# Editing an antibody against a stress-response A/B barrel protein

The target is a stress-response A/B barrel domain-containing protein from Actinomycetes.

Target sequence: MLEHYVLFAAAEGRDADLETALAEFTDAIAGDCAALHEISWGRNINPSGLQRGFGHGCLARLDDDGLSQYWDHPAHQRLLGQLDELCSERFAMDHHSGIATAATNLETPTTRSTR

Starting antibody Fv, each chain numbered sequentially: VH: EVQLVESGGGLVQPGGSLRLSCAASGFIFSYFWMNWVRQAPGKGLEWVGEIRLSKYGGTTHYAESVKGRFTISRDDSKNSLYLQMNSLKTEDTAVYYCARTMFGRISGDDGDRVLDPWGQGTTVTVSS VL: DIVMTQTPLSLSVTPGQPASISCKSSQSVVSSNGDNLLNWVLQKPGQSPQRLIYEASNRFSGVPDRFSGSGSGTDFTLKISRVEAEDVGVYYCMQSYGLITFGQGTKLEIK

Structure prediction before any mutation:
Amino acid sequence: MLEHYVLFAAAEGRDADLETALAEFTDAIAGDCAALHEISWGRNINPSGLQRGFGHGCLARLDDDGLSQYWDHPAHQRLLGQLDELCSERFAMDHHSGIATAATNLETPTTRSTR
Amino acid sequence: EVQLVESGGGLVQPGGSLRLSCAASGFIFSYFWMNWVRQAPGKGLEWVGEIRLSKYGGTTHYAESVKGRFTISRDDSKNSLYLQMNSLKTEDTAVYYCARTMFGRISGDDGDRVLDPWGQGTTVTVSS
Amino acid sequence: DIVMTQTPLSLSVTPGQPASISCKSSQSVVSSNGDNLLNWVLQKPGQSPQRLIYEASNRFSGVPDRFSGSGSGTDFTLKISRVEAEDVGVYYCMQSYGLITFGQGTKLEIK
Repeated sequence: MLEHYVLFAAAEGRDADLETALAEFTDAIAGDCAALHEISWGRNINPSGLQRGFGHGCLARLDDDGLSQYWDHPAHQRLLGQLDELCSERFAMDHHSGIATAATNLETPTTRSTR
Repeated sequence: EVQLVESGGGLVQPGGSLRLSCAASGFIFSYFWMNWVRQAPGKGLEWVGEIRLSKYGGTTHYAESVKGRFTISRDDSKNSLYLQMNSLKTEDTAVYYCARTMFGRISGDDGDRVLDPWGQGTTVTVSS
Repeated sequence: DIVMTQTPLSLSVTPGQPASISCKSSQSVVSSNGDNLLNWVLQKPGQSPQRLIYEASNRFSGVPDRFSGSGSGTDFTLKISRVEAEDVGVYYCMQSYGLITFGQGTKLEIK
């Protein structure tokens, strides 16, 4: 699986519009994109103060080769055009799921740290 | 089968007006920014302008060469894009294409904007 | 407006030989995350324009791998490693950093 994360910094006064756009996006694409297994969005409720201005996020779980189908989906394309109006900044991260103890464990010494 | 079909081209005298239409099918028209691009005979492509989403007021932008004379509009209920051309000049003679904005695949969040698909074009001739 | 300058404006190439087209912008077309907002578009004879390359170097689906794009900032290049008869047409660079502008076009012909 591919874990696709996006954090959003809403443009000034646009928080409510961004929330509406994310809700409509996730409702429209869920169950309509074969490469998409799970999707959620929400407000950043992190208590540590490490938000860096990113007040919202979206997480999509995709097939490993599913990013292009997701990206090209009409609902996602609509969102991209909306974000030009609604966001001042975005941050994205992707990683593969299920890679916990790849070949590197063959070389690693036994550690006593917490996992 | 995403399709764009332009119509309304023809012969018009300098100073005249003409309205072009672009009929969209095979996709949800209201989701996308739309563009007009033109090509004068034997010349290169020239971007004419864009219209963005109606939900946020349908913001338009124009090339300097047409600003003040051309108006782009859209009717999402009819899946249609329009170009109203006023005060036409001989240098406006061209094939006019409509094109949909797509955002290209990128490694980051900012998308490259690409034009896909393009219509077949409609010919405007401004001549006395 | 950002001015896009292509060289050469015309190429005549023997089939099987390489071709190279330069595109220069009057200012940087790099986004805030470092992406080059530069596209290549092909117009074959008698046809509407069609997409070829986005973000300077990424081929669209169905584009043969003999096409490659490179460059950054203000200087970009399209290369065709082995020109085929079907490659004839006019190649345009296009920037989307600002309001869209095109280069003048480079006409590719087979000799």

Every structure here is predicted, and every outcome comes from comparing modelled interfaces rather than from measurement.

## Heavy F32Y

What does an added hydroxyl do in CDR-H1? Heavy F32Y is predicted to bind far worse. The phenylalanine rests against target P74 and Q77, whereas the tyrosine variant cannot be placed reliably on the target. The site may lack room or a partner for the hydroxyl. The starting sequence remains the working design.

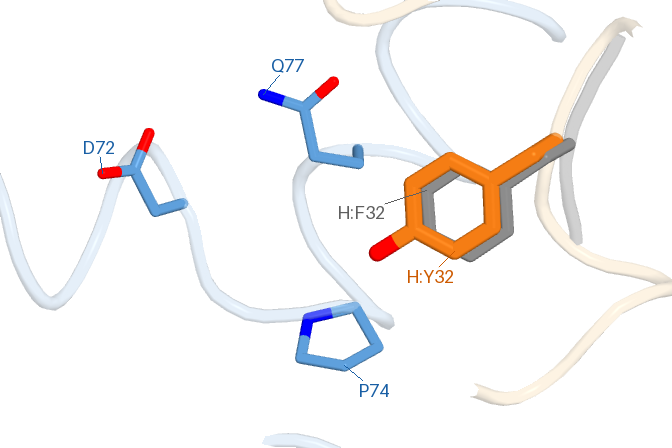
Heavy F32Y laid onto the earlier pose, with the old side chain gray, the new one orange and target D72, P74 and Q77 blue. Each close-up shows one of several predicted models, with close polar atoms joined by dashes; the text goes by what most predictions agree on, which may be fewer bonds.

## Heavy L53D

How does an acid fare in place of a CDR-H2 leucine? The calculation strongly disfavors heavy L53D. Leucine lies against target Q82, and with aspartate no dependable binding arrangement emerges. A short, charged side chain is plausibly a poor substitute for that nonpolar contact, so leucine stays.

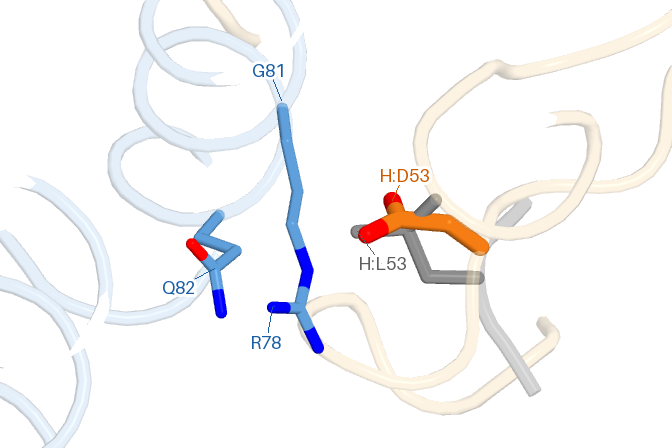
Heavy L53D laid onto the earlier pose, beside target R78, G81 and Q82.

## Heavy D110L

What about the opposite exchange in CDR-H3? With heavy D110L, the modelled interface improves. Aspartate only grazes target R90, while leucine brushes both R90 and D84. Such faint contacts explain little, though removing a negative charge near target D84 may help. Heavy L110 enters the working design.

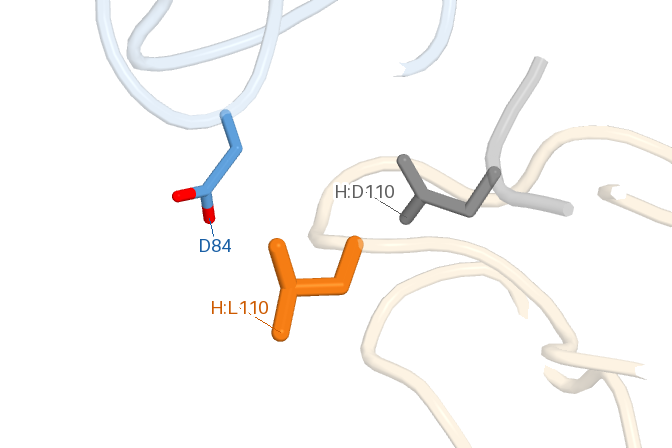
Heavy D110L near target D84, with the old binder laid onto the new pose.

## Heavy F32Y with L110 in place

Does heavy F32Y behave differently in this background? It is again predicted to be severely damaging. Phenylalanine still meets target P74 and Q77, and tyrosine again leaves the antibody's placement uncertain. The repeat suggests that this position is sensitive to the hydroxyl itself, and the edit is dropped.

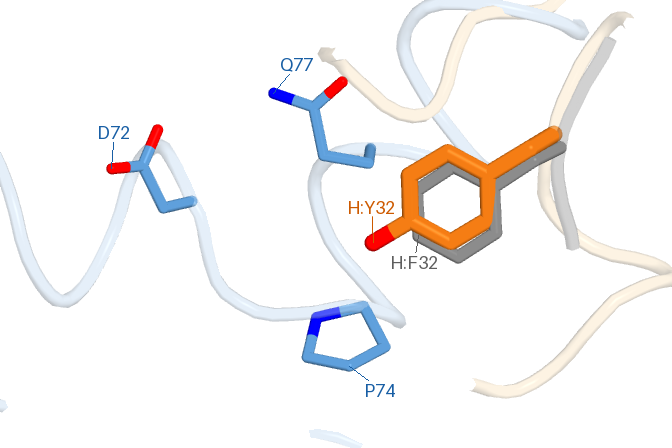
Heavy F32Y laid onto the earlier pose, beside target D72, P74 and Q77.

## Heavy Y31W, G104W and R105F

What happens with new aromatic rings in CDR-H1 and CDR-H3? Together, heavy Y31W, G104W and R105F are predicted to destabilize the complex greatly. Beforehand, heavy Y31 covers target P74, A75 and R78, the backbone of heavy G104 hydrogen-bonds to target W71, and heavy R105 skims that tryptophan. The variant has no trustworthy pose. Crowding is plausible, but no single edit can be blamed, and none is kept.

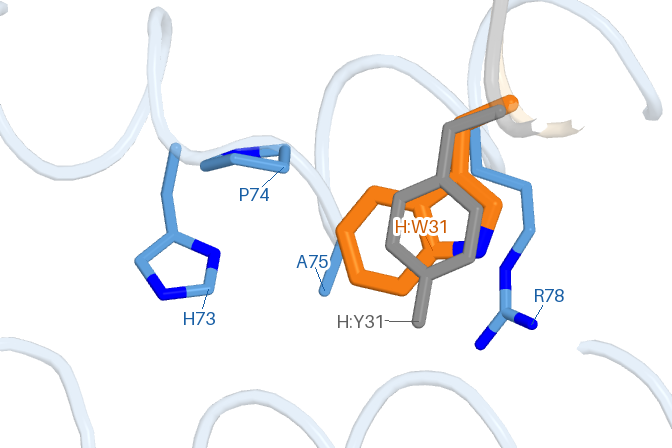
Heavy Y31W laid onto the earlier pose, beside target H73, P74, A75 and R78.

## Heavy F103A and L110D, light V29L

How does a step across both chains turn out? Heavy F103A and L110D with light V29L are predicted to bind much worse. Heavy F103 lies on target L80 and G81, with backbone hydrogen bonds to W71 and Q77. Alanine removes its ring, and heavy L110D undoes the earlier gain. Light V29, in CDR-L1, has no lasting target contact. The variant's placement is too uncertain to reveal new contacts, and the working design stands.

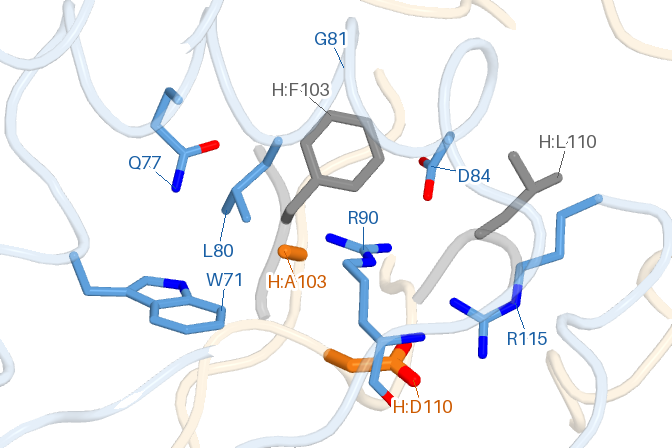
Heavy F103A and L110D, with target W71, Q77, L80, G81, D84 and R90.

## Heavy Y31M

Can a flexible chain stand in for a CDR-H1 ring? Heavy Y31M is strongly disfavored by the calculation. Tyrosine spreads across target P74, A75 and R78, while methionine yields no convincing complex. A flat ring may suit this proline and arginine surface better, and tyrosine is retained.

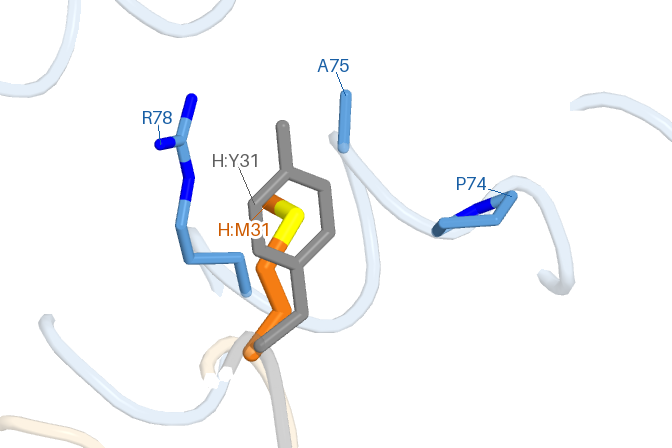
Heavy Y31M laid onto the earlier pose, beside target P74, A75 and R78.

## Heavy M102Q, F103Y and I106G

What follows when CDR-H3 becomes less hydrophobic? The combination of heavy M102Q, F103Y and I106G is predicted to bind far better. Heavy Y103 keeps the phenylalanine's contacts and also reaches target D84, forming a hydrogen bond of the kind a hydroxyl readily donates to a carboxylate. Heavy M102 leaned on target D72 and Q77, whereas glutamine only brushes Q77. Glycine gives up the contact between heavy I106 and target L80.

The pose also shifts. Heavy W33 and R52 now meet target E85, with W33 hydrogen-bonding to it. In exchange, heavy W33 leaves target G81, heavy R52 loses its salt bridge to target D84, and heavy D109 loses a backbone hydrogen bond to target R90. The credit belongs to the edits as a group, and all are carried forward.

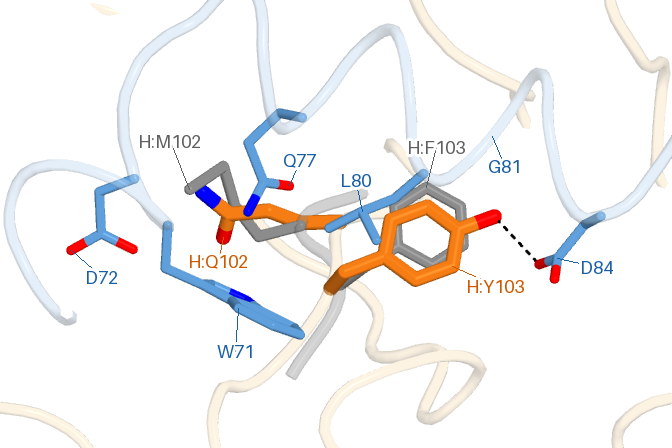
Heavy F103Y and M102Q, with target W71, D72, Q77, L80, G81 and D84.

## Heavy Y31T

Does a smaller hydroxyl-bearing residue suit CDR-H1? With heavy Y31T, the modelled interface deteriorates sharply. Tyrosine sits against target P74 and R78, and the threonine variant finds no reliable position. Alongside the methionine result, this suggests that the broad ring matters. Tyrosine stays.

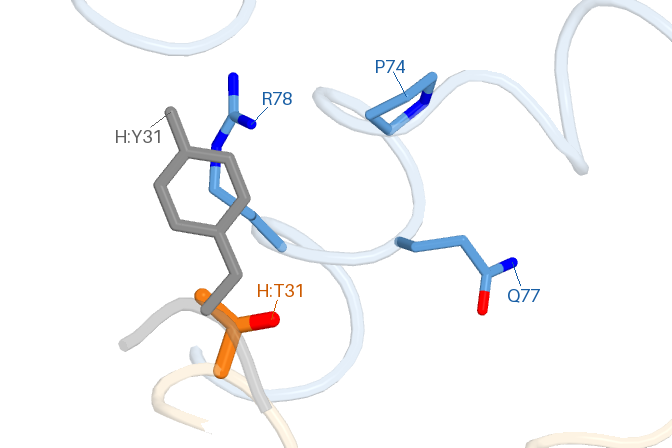
Heavy Y31T, with target P74, Q77 and R78.

## Heavy Y103L, G104I and L110D

How does CDR-H3 respond to heavy Y103L, G104I and L110D? This step is predicted to be highly damaging. It removes the tyrosine that engages target L80, G81 and D84, enlarges a glycine that skims target W71, and replaces a leucine now resting on target R90. Lost packing and reduced backbone freedom could both contribute, but without a credible pose the cause remains open. The edits are discarded.

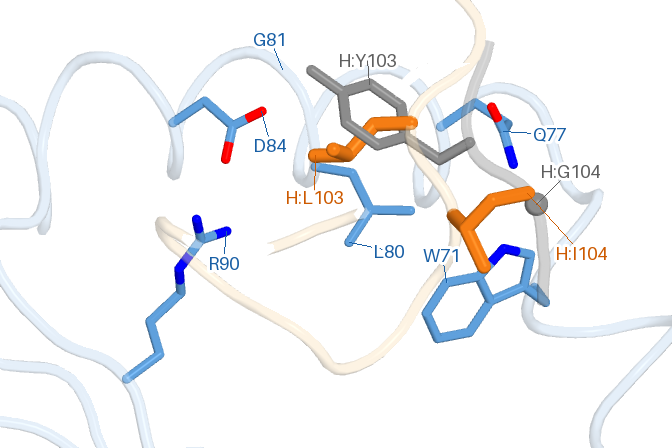
Heavy Y103L and G104I laid onto the earlier pose, beside target W71, Q77, L80, G81, D84 and R90.

## Heavy L53P, Y56V and L110I

What do proline and valine do in CDR-H2, alongside isoleucine in CDR-H3? Heavy L53P, Y56V and L110I are heavily disfavored by the calculation. Heavy L53 touches target Q82 and E85 and forms a backbone hydrogen bond to E85. Proline, which has no backbone NH to donate, keeps no steady contact. Heavy Y56 spans target D17, Q82, E85 and L86 and hydrogen-bonds to Q82, while valine merely rests on Q82.

Heavy I110 preserves the contact with target R90. Elsewhere, heavy W33 loses target E85, although heavy R52 gains a salt bridge to it. The thinner CDR-H2 contacts probably contribute to the decline, and the working design is unchanged.

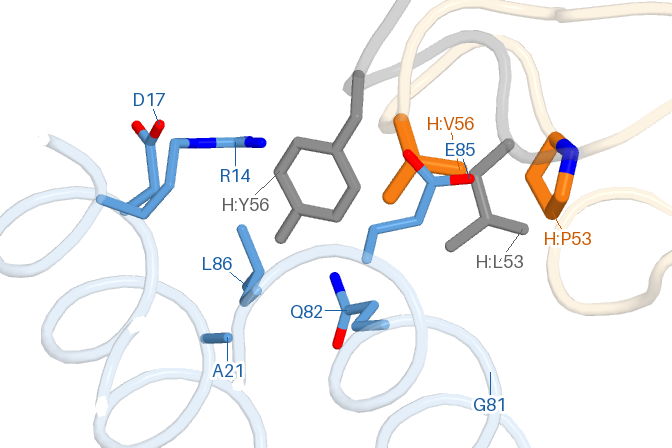
Heavy Y56V and L53P, with target D17, Q82, E85 and L86 among the surrounding residues.

## Heavy Y103R

How does a positive charge compare with this CDR-H3 tyrosine? Heavy Y103R is predicted to bind worse. Arginine still touches target L80 and makes a salt bridge with D84, but it also approaches the positive target R90. The contact with target G81 and the backbone hydrogen bonds to W71 and Q77 disappear, and heavy R113 loses its own salt bridge to target D84. The new charge pair apparently costs more than it returns, so tyrosine remains.

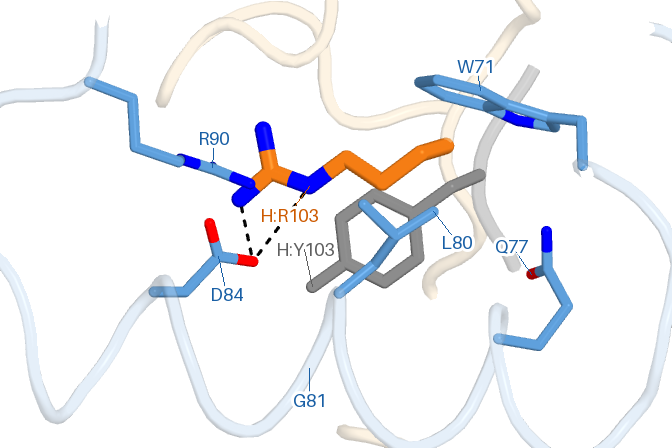
Heavy Y103R, with target W71, Q77, L80, G81, D84 and R90.

## Heavy K55V

What comes of exchanging a CDR-H2 lysine for valine? Heavy K55V is predicted to be advantageous. Lysine holds a positive charge near target R78, whereas valine makes no persistent target contact. The likely benefit is relief of repulsion, which requires no new contact. Heavy V55 joins the working design.

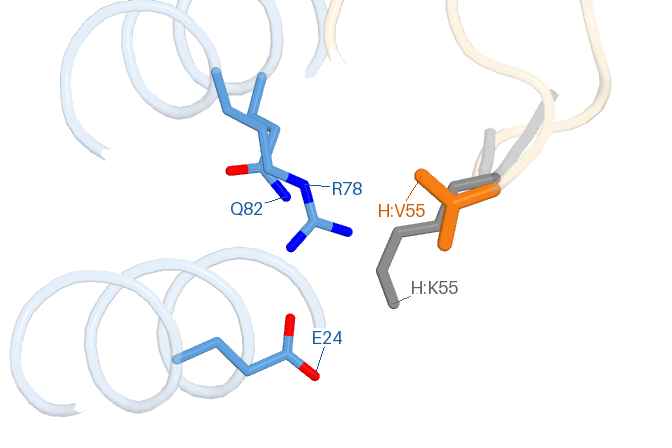
Heavy K55V, with target E24, R78 and Q82.

## Heavy W33Q, R52Y and Y56L

Can the rings of CDR-H1 and CDR-H2 be redistributed? Heavy W33Q, R52Y and Y56L are predicted to destabilize the complex severely. Heavy W33 lies against target D84 and E85 and hydrogen-bonds to E85, while glutamine bonds to the backbone of target G81 instead. Heavy Y52 touches target E85 as arginine did. Heavy L56 keeps target Q82, E85 and L86 but loses D17 and the hydrogen bond to Q82.

Heavy T59 gains a hydrogen bond to target E85, but heavy L53 lets go of that residue, and the salt bridge from heavy R113 to target D84 breaks. The losses appear to be spread across a network, and none of the edits is adopted.

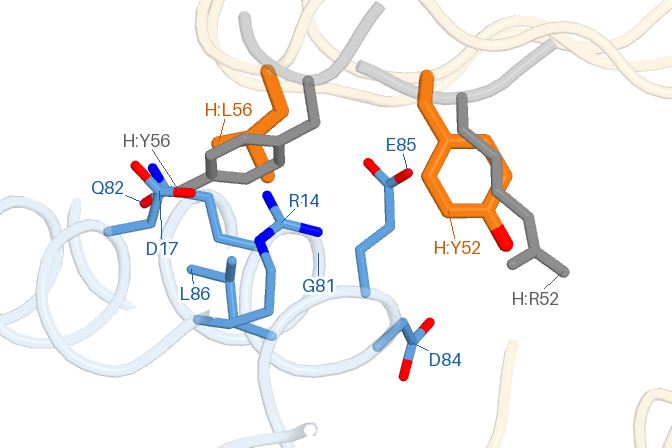
Heavy Y56L and R52Y, with target R14, D17, G81, Q82, D84, E85 and L86.

## Heavy G108S

Does adding a small side chain matter here in CDR-H3? Heavy G108S is predicted to be tolerated, with essentially no change. Glycine lightly touches target H4, W71 and A92, and serine grazes only W71. These marginal contacts seem to contribute little, and the working design keeps glycine.

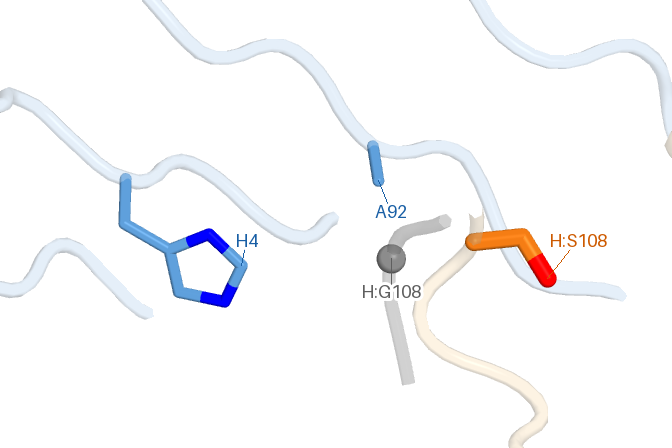
Heavy G108S, with target H4 and A92.

## Heavy F32H, L53R and G104Y

What if every heavy CDR changes at once? With heavy F32H, L53R and G104Y, the modelled interface deteriorates greatly. In the working design, heavy F32 meets target Q77, heavy L53 engages target Q82 and E85, and heavy G104 brushes target W71. The variant cannot be positioned with confidence, so added polarity, charge and bulk all remain possible causes. The edits are set aside.

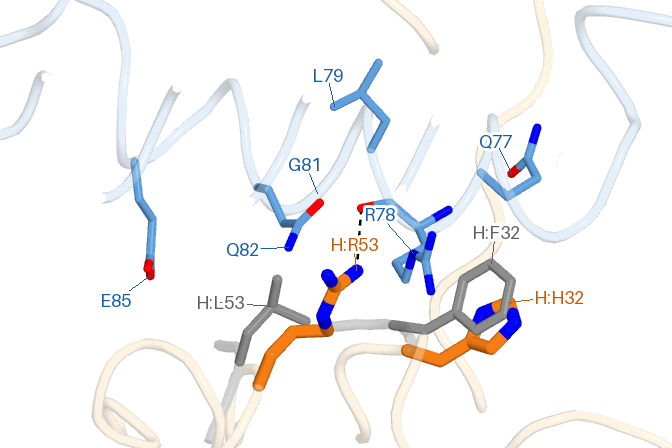
Heavy L53R and F32H, with target Q77, R78, L79, G81, Q82 and E85.

## Heavy R105F

How does heavy R105F fare on its own? It is predicted to bind far worse. This CDR-H3 arginine lies along target L67, S68 and W71, while phenylalanine holds no stable contact. Heavy Y103 also loses its backbone hydrogen bond to target W71. New contacts from heavy L53 to target G81 and heavy D109 to target H4 do not compensate. Arginine's reach and flexibility may be what fits this patch, and it stays.

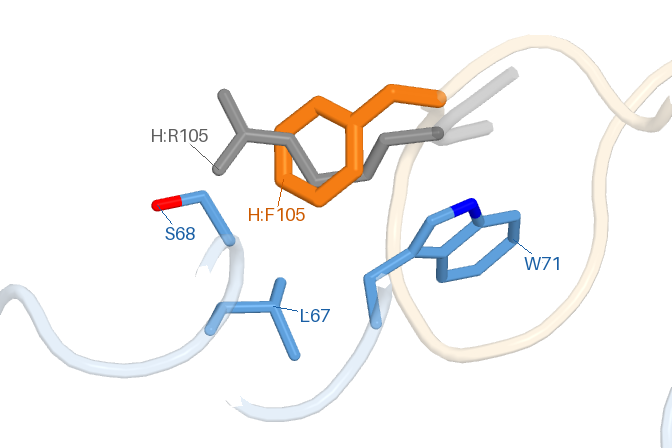
Heavy R105F, with target L67, S68 and W71.

## The resulting design

The best design overall carries heavy K55V, M102Q, F103Y, I106G and D110L. It is predicted to bind far better than the start, and its interface is modelled with confidence.

Its sequence: VH: EVQLVESGGGLVQPGGSLRLSCAASGFIFSYFWMNWVRQAPGKGLEWVGEIRLSVYGGTTHYAESVKGRFTISRDDSKNSLYLQMNSLKTEDTAVYYCARTQYGRGSGDLGDRVLDPWGQGTTVTVSS VL: DIVMTQTPLSLSVTPGQPASISCKSSQSVVSSNGDNLLNWVLQKPGQSPQRLIYEASNRFSGVPDRFSGSGSGTDFTLKISRVEAEDVGVYYCMQSYGLITFGQGTKLEIK

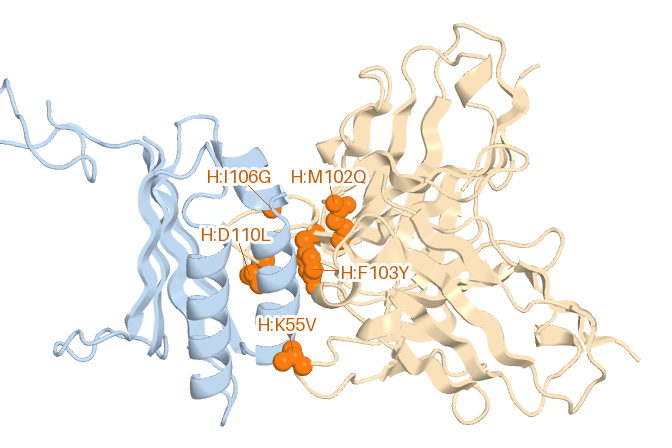
The whole final complex, with the target pale blue, the binder pale orange and side chains that differ from the start as orange spheres.

## What this target wants from a binder

The predictions favor a heavy chain that covers the target's helical surface from P74 to L86 with aromatic rings. Heavy Y31 and F32 take one end, and every replacement tried there is strongly disfavored. Toward the other end, heavy W33, R52, L53 and Y56 gather around target E85, combining packing with hydrogen bonds. Of that group, only L53 is tested alone, with leucine preferred to aspartate.

In CDR-H3, the calculation favors a ring at heavy 103, where tyrosine can bond to target D84, though its advantage over phenylalanine is never separated from heavy M102Q and I106G. It also favors arginine at heavy 105 beside target W71, and leucine over aspartate at heavy 110 beside target R90. Further support comes from positions left unedited: heavy D109 meets target V6, H76 and R90, heavy R113 pairs with target D84, and light S32 hydrogen-bonds to target E89.

The predictions argue against positive charge near the target's arginines, so neutral side chains are preferred at heavy 55 and 103. Glycine is the cautious choice at heavy 104, since bulkier residues appear only in disfavored combinations. A new salt bridge or hydrogen bond is not enough in these models when it comes at the expense of the surrounding packing and backbone bonds.